# Side-chain requirements of a minibinder for an Actinomycetes HXXEE protein

The site on this HXXEE domain-containing protein from Actinomycetes posed a mixed chemical problem. Its largely helical surface set aliphatic and aromatic side chains beside charged and polar groups, so a binder had to cover the former without stranding the latter away from water. The starting design was a 75-residue minibinder with two helices joined by a loop.

Target sequence: MNNRDKAWAWTAGLIAIHQAEEVLVSVDDWFRRVGTTGSPWLDRHIDGNWMADHKASKRLAAQAAQTTALMMAWRLSRDSDLATRTLTSILVAGWSAAFGMHIAASIHTRTVMPGTSTSVIPGWLGSAIVMRQVRTLTNSADRPAPPPD

Starting binder sequence: DEELEEDKKALKKYEKYTVSQAAKLITGILIVINFPDPVGDNTDEENYATVASLVAELPKLVTELEKAAAAVAAK

Computed backbone of the complex, before any changes:
């Protein structure tokens, strides 16, 4: 598997596992029990969020939209080191911020916000691996691709 | 062959533009899905219609890049 495929496999995998937890367990149901995330801004932005919604059908619809965008991002980038490192870095940065929000809310509420476990593993662990793959793509920009396994 | 080198430069520049546009679209989709009130009082349906529109633009960008690459290869 080449370095572009490695970067996308880890990026897609960490996102998919985290998003699957949020499909299975409603953030909105958790939020109604605890009353606040600890952040007034996050509190406001959970309400009306289909990814967090009580109804699984809304969570699945939101996930389908994200999955389509991720598949098109991969399609656009799979033949380009520049596109791969740019898009996987942006995705990892966005999801790492979300992972931090899950962890912070869990600490503040003394509960486990849905998505917190997968924010650590594979979330932040996988993010570190993706950033290593991004560095590899950057360092080899002027060289032939490494041999495949 | 100067023409081929000019075409390769143009393709590289177009690639950078296409990546930049894709990054903007993906960031916008992530913001709407994960923070649905950053644009005010839009309903869930309006927000997901916006996401669907943004997602629909990505294949067009891929097609434009593929057309440019084919034009370079044909010369």
């Amino acid at each position: 598997m080449n370095n572009r495929d490695k970067a996308w496999a880890w990026t897609a995998g960490l996102i998919a596992i985290h998003q699957a937890e949020e499909v299975l367990v409603s953030v909105d149901d958790w939020f109604r029990r605890v009353g606040t995330t600890g952040s007034p801004w996050l509190d406001r932005h959970i309400d009306g969020n289909w990814m967090a919604d009580h109804k699984a059908s809304k969570r699945l619809a939101a996930q389908a939209a994200q999955t389509t965008a991720l598949m098109m991002a991969w399609r656009l980038s799979r033949d380009s080191d520049l596109a791969t490192r740019t898009l996987t870095s942006i995705l990892v940065a966005g999801w790492s911020a979300a992972f931090g929000m899950h962890i912070a809310a869990s600490i503040h509420t003394r509960t486990v916000m849905p998505g917190t476990s997968t924010s650590v593993i594979p979330g932040w662990l996988g993010s570190a691996i993706v950033m290593r793959q991004v560095r590899t793509l950057t360092n080899s920009a002027d060289r032939p691709a490494p041999p495949p396994d | 062959d100067e023409e081929l080198e000019e075409d390769k430069k143009a393709l590289k520049k177009y690639e950078k533009y296409t990546v930049s546009q894709a990054a903007k679209l993906i960031t916008g989709i992530l913001i709407v899905i994960n923070f649905p009130d950053p644009v005010g009082d839009n309903t869930d349906e309006e927000n997901y219609a916006t996401v669907a529109s943004l997602v629909a633009e990505l294949p067009k960008l891929v097609t434009e890049l593929e057309k440019a690459a084919a034009a370079v290869a044909a010369k």

All structures and changes in binding were computed, and none was measured. Each mutant was compared with the template, the best design up to that point, and every mutation was in the binder.

## 1. p.Ile33Gln + p.Asn34Ser + p.Val62Trp

Predicted affinity decreased with p.Ile33Gln + p.Asn34Ser + p.Val62Trp. On helix 1 of the template, Ile33 lay against target Met51, Ala65 and Gln66, and Asn34 hydrogen-bonded to target Asn49 and Gln66. On helix 2, Val62 met target Leu76. The mutant could not be placed reliably, and no single mutation could be blamed.

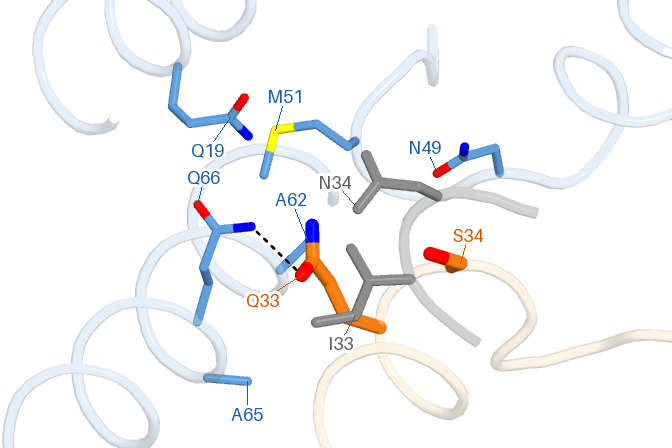
Binder p.Ile33Gln + p.Asn34Ser with target Asn49, Met51, Ala65 and Gln66, showing old side chains in gray, new ones in orange and target residues in blue. In every panel, a dashed line is a polar contact in that particular model; the text follows the consensus of the predictions, so the two can differ.

## 2. p.Glu66Trp

The calculation disfavored p.Glu66Trp. Binder Glu66, on helix 2, had no persistent target contact, and the mutant's binding geometry was uncertain, so contacts did not explain the result.

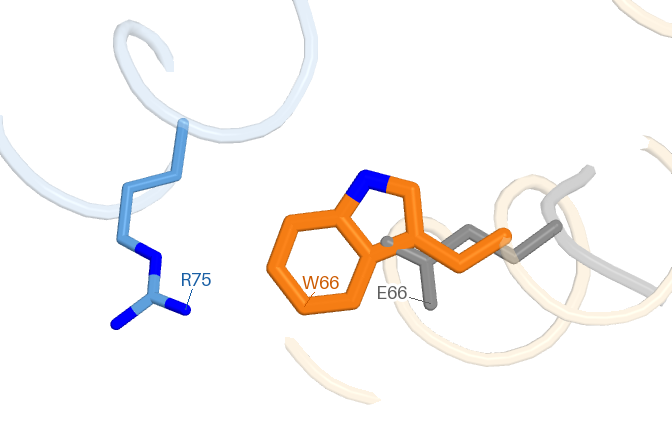
Binder p.Glu66Trp with target Arg75.

## 3. p.Leu58Arg

With p.Leu58Arg, predicted affinity was lower. Leu58, on binder helix 2, had rested against target Met72. No dependable model of the mutant complex emerged, but a charged guanidinium group probably suited this nonpolar contact poorly.

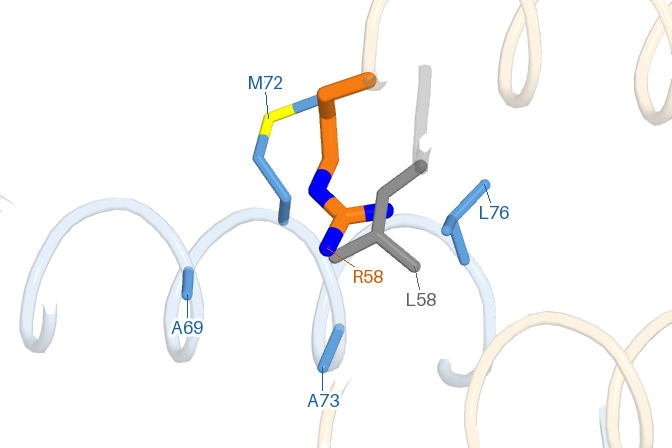
Binder p.Leu58Arg with target Ala69, Met72, Ala73 and Leu76.

## 4. p.Glu15His + p.Phe35Tyr

The pair p.Glu15His + p.Phe35Tyr decreased predicted affinity. Glu15, on binder helix 1, had hydrogen-bonded to target Ser80, while Phe35 in the binder loop sat against target Trp41, His45 and Met101. Burying a tyrosine hydroxyl there may have been costly, although the mutant's placement was unresolved and neither mutation was tested alone.

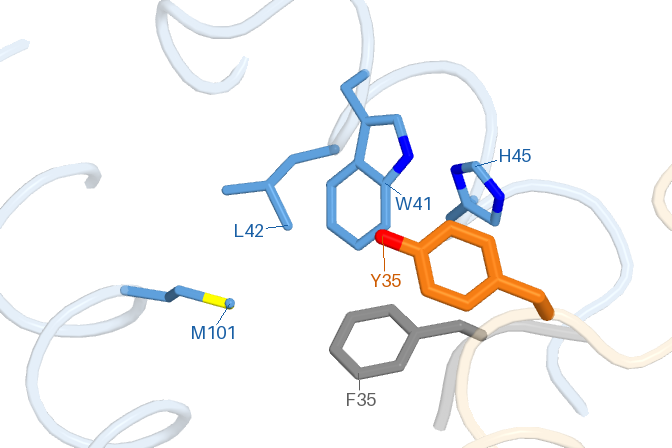
Binder p.Phe35Tyr, overlaid on the template's pose, with target Trp41, Leu42, His45 and Met101.

## 5. p.Asp37Arg

Predicted affinity was essentially unchanged by p.Asp37Arg, and the template was retained. This loop position exchanged a salt bridge with target Arg44 for a hydrogen bond to the backbone of target Asp47, while binder Ile33 lost contact with target Met51. Tolerance of the charge reversal suggested that the salt bridge was replaceable.

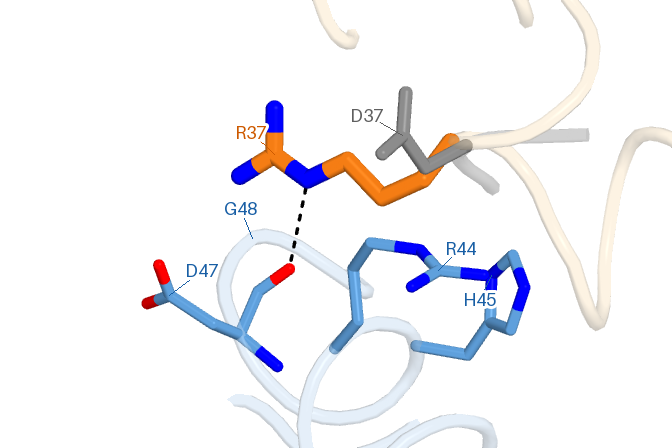
Binder p.Asp37Arg with target Arg44, His45, Asp47 and Gly48.

## 6. p.Leu30Lys

The p.Leu30Lys mutant had lower predicted affinity. Leu30, on binder helix 1, had leaned on target Trp95. The mutant adopted no well-defined binding mode, but the cost of stripping water from a lysine charge offered a plausible reason.

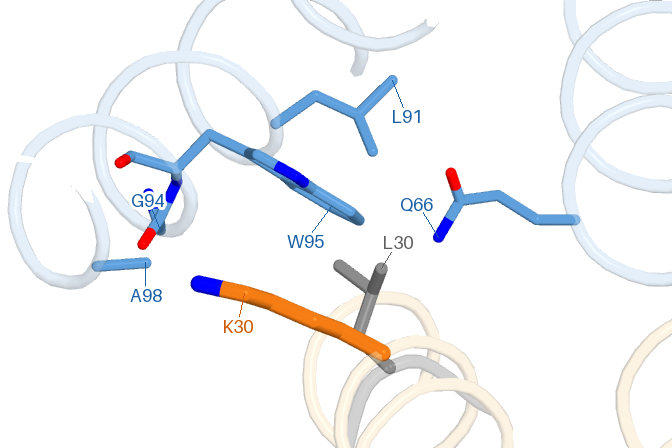
Binder p.Leu30Lys with target Gln66, Leu91, Gly94 and Trp95.

## 7. p.Glu45Leu

The mutation p.Glu45Leu was disfavored by the calculation. Glu45, on binder helix 2, lacked a stable target partner, and the mutant complex was uncertain, which left the decrease unexplained.

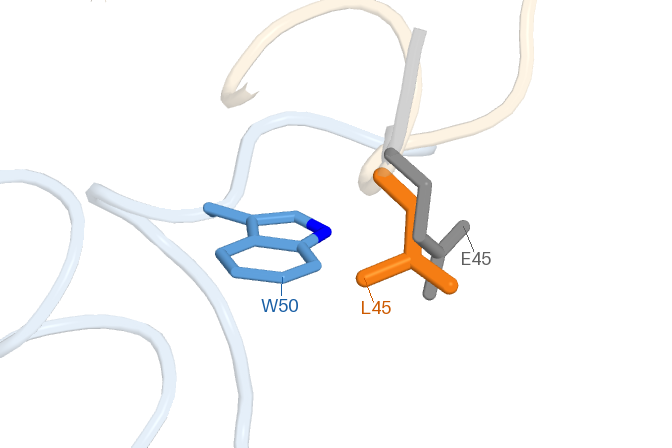
Binder p.Glu45Leu, overlaid on the template's pose, with target Trp50.

## 8. p.Leu30Phe + p.Asp37Glu

Predicted affinity increased with p.Leu30Phe + p.Asp37Glu, and this mutant became the template. Binder Phe30 kept the contact with target Trp95, whereas Glu37 gave up the salt bridge to target Arg44 and only grazed target His45.

Binder Ile33 gained packing and a backbone-to-backbone hydrogen bond with target Trp50 while leaving Met51. Binder Val19 reached target Leu87, and binder Ile26 lost its contacts. An aromatic ring may have matched the indole of target Trp95 better than leucine did, but its contribution was not isolated.

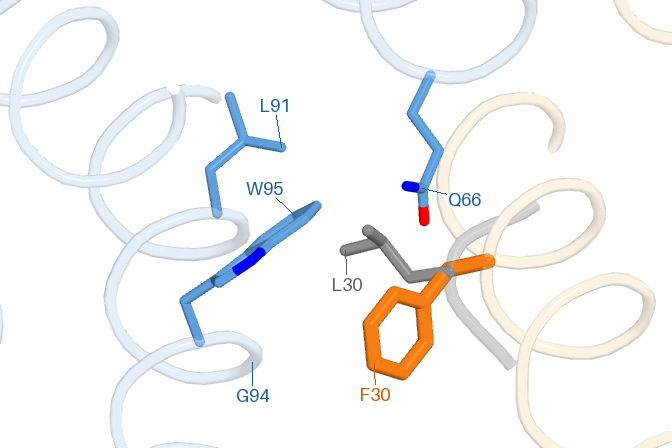
Binder p.Leu30Phe with target Gln66, Leu91, Gly94 and Trp95.

## 9. p.Ile33Ser + p.Pro36Thr

For p.Ile33Ser + p.Pro36Thr, predicted affinity was much lower. Binder Ile33 had fitted against target Trp50, Ala62 and Gln66, and binder Pro36 against target Gly48 and Asn49. The mutant could not be positioned with confidence. Lost nonpolar surface, a more flexible loop or both may have been responsible.

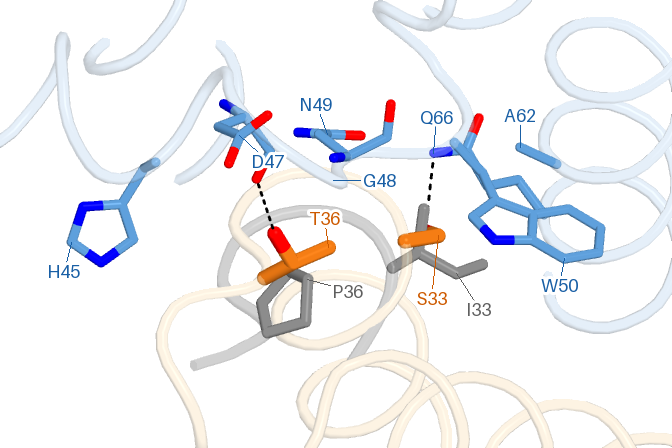
Binder p.Ile33Ser + p.Pro36Thr with target Gly48, Asn49, Trp50, Ala62 and Gln66.

## 10. p.Leu58His

The calculation strongly disfavored p.Leu58His. Binder Leu58 had covered target Ala69 and Met72, and no reliable arrangement was found for the mutant. Together with the arginine result, this suggested that the patch accommodated polar side chains poorly.

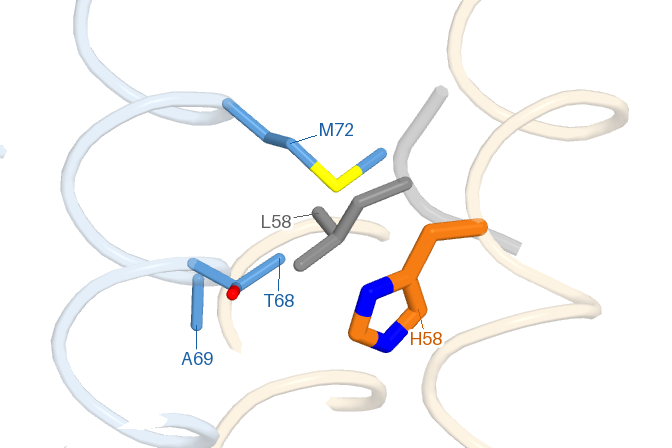
Binder p.Leu58His with target Thr68, Ala69 and Met72.

## 11. p.Glu15His + p.Glu37Gly + p.Pro38Phe

With p.Glu15His + p.Glu37Gly + p.Pro38Phe, predicted affinity was much higher, and all three mutations entered the template. Binder Glu15 had by then no lasting contact, whereas His15 hydrogen-bonded to the backbone of target Leu76. Binder Pro38 had only brushed target Arg44, whereas Phe38 lay against target Trp41 and His45. Binder Gly37 made little contact.

Elsewhere, binder Ile26 and Phe30 picked up target Ala73 and Gly94, respectively, and binder Asp44 lost its salt bridge to target Lys58. The new hydrogen bond and aromatic packing were both plausible contributors, although His15 had also been present in the disfavored mutant 4.

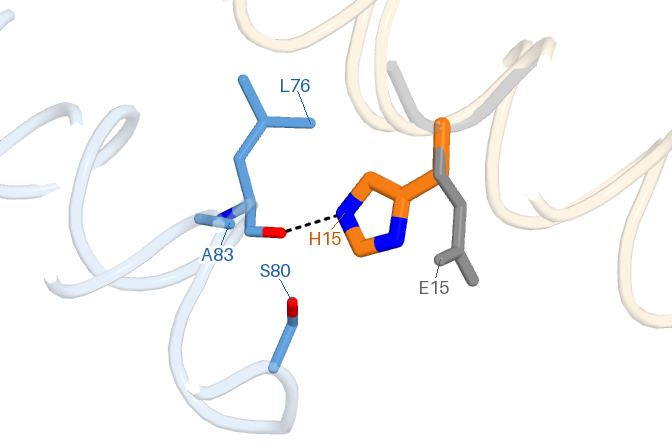
Binder p.Glu15His with target Leu76, Ser80 and Ala83.

## 12. p.Ile26Leu + p.Phe30Leu + p.Ala68Glu

A large decrease in predicted affinity followed p.Ile26Leu + p.Phe30Leu + p.Ala68Glu. Binder position 26 moved from target Ala73 to Ala69 and Leu91. Binder Leu30 kept target Trp95 but traded Gly94 for Gln66, and binder position 68 had no consistent contact in either form. Binder Thr18, Ile33 and Val55 also lost some packing, suggesting that shape mattered on helix 1 even when hydrophobicity was preserved.

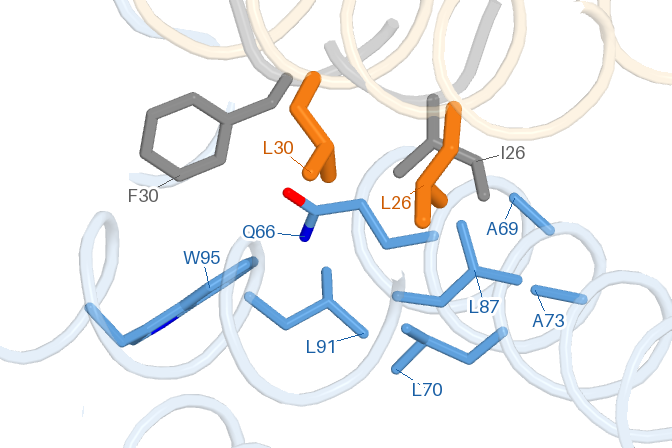
Binder p.Ile26Leu + p.Phe30Leu with target Gln66, Ala69, Ala73, Leu91 and Trp95.

## 13. p.Ile26Val + p.Leu58Phe

Predicted affinity decreased sharply with p.Ile26Val + p.Leu58Phe. The shorter binder Val26 met target Leu91 instead of Ala73, while binder Phe58 added target Leu76 to Ala69 and Met72. Binder Phe30 and Pro59 separated from target Gly94 and Met72, respectively. Shrinking one side chain and enlarging the other may have altered how the helices sat.

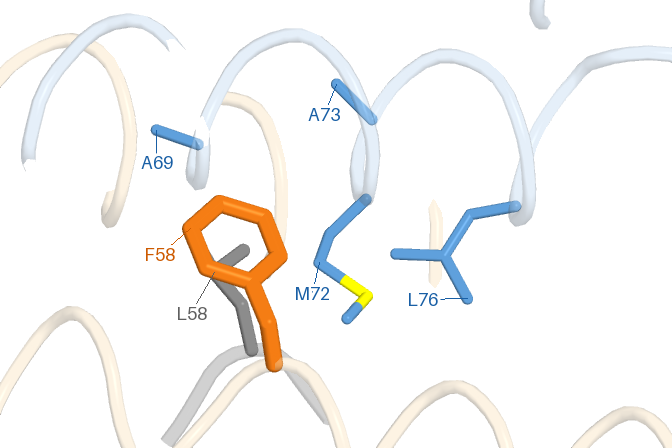
Binder p.Leu58Phe with target Ala69, Met72, Ala73 and Leu76.

## 14. p.Ala22Glu + p.Val32Ile

The combination p.Ala22Glu + p.Val32Ile was disfavored by the calculation. On binder helix 1, Ala22 had scarcely reached target Leu76, whereas Glu22 contacted target Leu76 and Leu87 and hydrogen-bonded to Ser77. Binder position 32 lost a marginal contact with target Trp50, and binder His15 switched from the backbone of target Leu76 to Ser80. Placing a carboxylate between leucines may have cost more than its hydrogen bond returned.

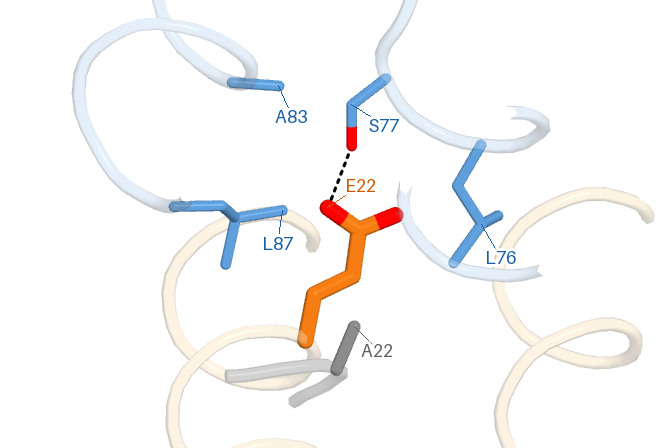
Binder p.Ala22Glu with target Leu76, Ser77, Ala83 and Leu87.

## 15. p.Lys16Ser + p.Val19Phe + p.Asn47Leu

The mutant p.Lys16Ser + p.Val19Phe + p.Asn47Leu had far lower predicted affinity. Binder Ser16 lost the lysine's contact with target Leu82, while Leu47 on binder helix 2 engaged target Trp50 more fully. Binder Val19 had nestled among target Ala83, Thr86 and Leu87, but Phe19 met target Leu76 and Leu87. The larger ring may have displaced binder His15 and Thr18, which both lost their interactions with target Leu76.

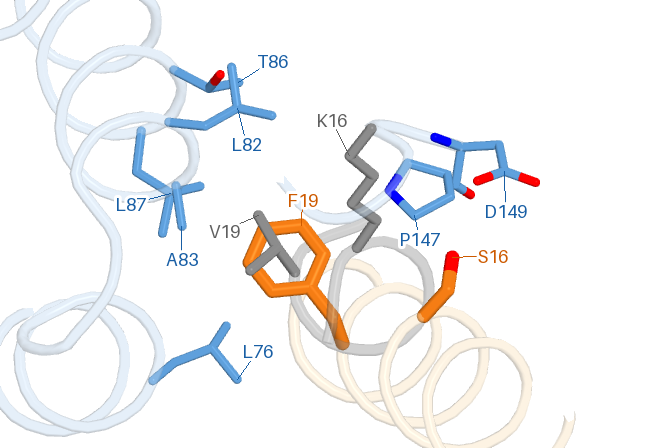
Binder p.Lys16Ser + p.Val19Phe with target Leu76, Leu82, Ala83, Thr86 and Leu87.

## 16. p.Thr27Val + p.Val32Leu + p.Val62Arg

The calculation heavily disfavored p.Thr27Val + p.Val32Leu + p.Val62Arg. Binder position 27 still only skimmed target Ile90, and position 32 lost its slight contact with target Trp50. Binder Arg62 retained target Arg75 and Leu76 but lost Met72, and contacts along helix 1 shifted. Repulsion between the two arginines was one possible cause.

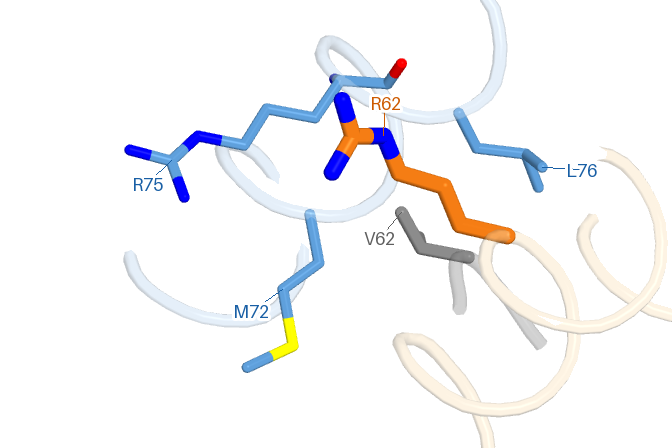
Binder p.Val62Arg with target Met72, Arg75 and Leu76.

## 17. p.Gly37Glu

Predicted affinity was higher with p.Gly37Glu, which was carried into the template. Binder Gly37 had hardly touched target Arg44, whereas Glu37 lay against target His45 and hydrogen-bonded to it. This reversal implied that the gain in mutant 11 had come from binder His15, Phe38 or both, and not from the glycine.

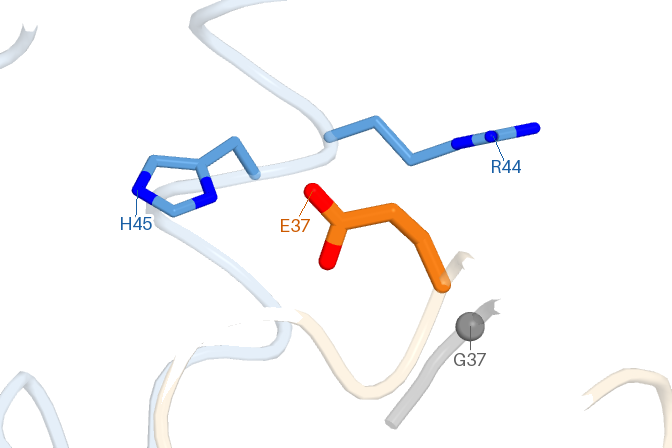
Binder p.Gly37Glu with target Arg44 and His45.

## 18. p.Pro59Val

The calculation favored p.Pro59Val, and this mutant became the template. Both side chains contacted target Met72. Binder Val19 and Phe35 gained target Leu76 and Ala98, respectively, and the backbone of binder Val32 hydrogen-bonded to target Trp50, although binder Val62 and Leu65 lost some packing. Because proline lacks the amide hydrogen that helices use for hydrogen bonding, valine may have allowed a more regular helix 2.

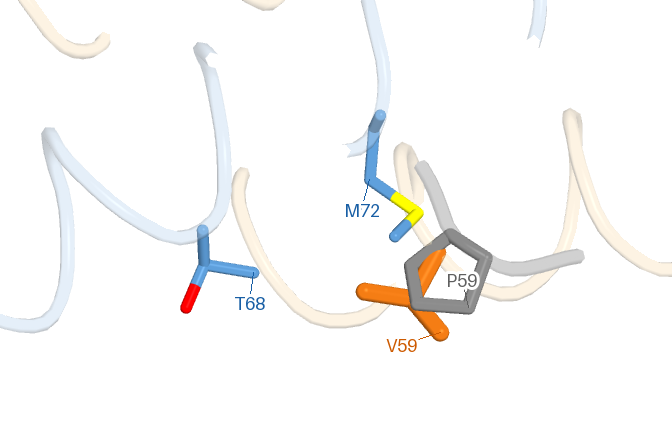
Binder p.Pro59Val with target Thr68 and Met72.

## 19. p.Ile33Leu + p.Pro36Gln

With p.Ile33Leu + p.Pro36Gln, predicted affinity decreased greatly. Binder Leu33 preserved the isoleucine's contacts, and Gln36 kept target Gly48 while exchanging Asn49 for Trp50. Farther away, binder Thr18 and Val19 lost packing as Ile26, Asn47 and Val62 gained some. These shifts did not readily explain so large a decrease, though lost proline rigidity was again a candidate.

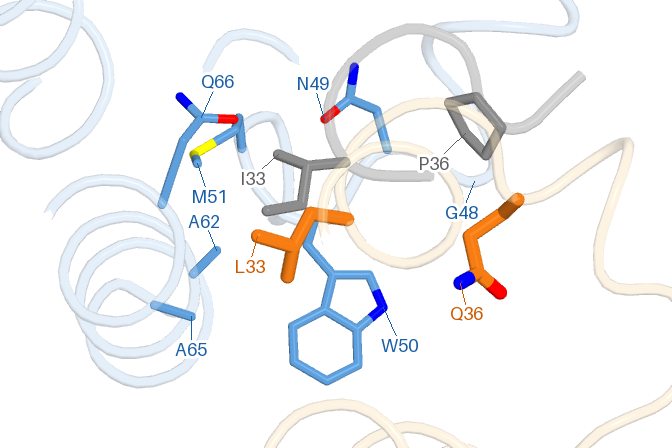
Binder p.Ile33Leu + p.Pro36Gln with target Gly48, Asn49, Trp50, Ala62 and Gln66.

## The final design and the target's preferences

Mutant 18 was the best design overall, carrying p.Glu15His + p.Leu30Phe + p.Asp37Glu + p.Pro38Phe + p.Pro59Val. Its predicted affinity was far higher than that of the starting design, and its interface was modelled with confidence.

Final binder sequence: DEELEEDKKALKKYHKYTVSQAAKLITGIFIVINFPEFVGDNTDEENYATVASLVAELVKLVTELEKAAAAVAAK

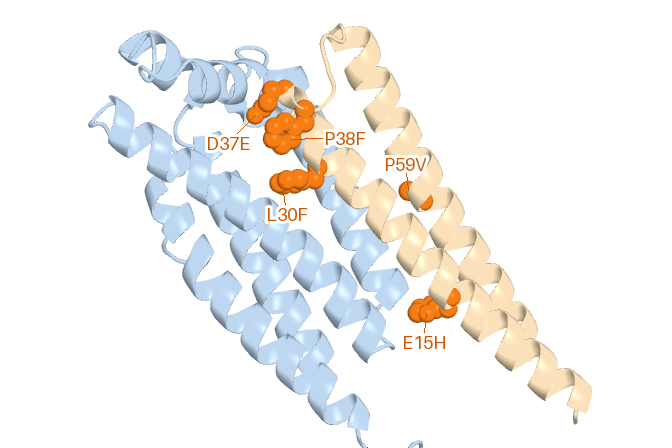
The final complex, with the target in pale blue, the binder in pale orange and side chains that differ from the start as orange spheres.

The predictions favored a closely fitted nonpolar face on both binder helices. On helix 1, this meant compact Val19 against target Leu76, Ala83, Thr86 and Leu87, Ile26 against target Ala73, aromatic Phe30 against target Trp95, and Ile33 against target Trp50. On helix 2, aliphatic Leu58, Val59 and Val62 converged on target Met72. In the binder loop, the favored designs kept Phe35 and Pro36 and acquired Phe38, although the last was not among the final model's steady contacts. Polar binder residues had specific partners: His15 with the backbone of target Leu76, Asn34 with target Gln66, Glu37 with target His45, and Asp44 and Glu66 with target Lys58 and Arg75.

Single mutations gave the clearest predictions of what to avoid in the binder: lysine at 30, arginine or histidine at 58, glycine at 37, proline at 59, leucine at 45 and tryptophan at 66. Combined mutations argued, less conclusively, against charge at 22 or 62, extra bulk at 19 or 58, and replacement of Ile26, Ile33 or Pro36.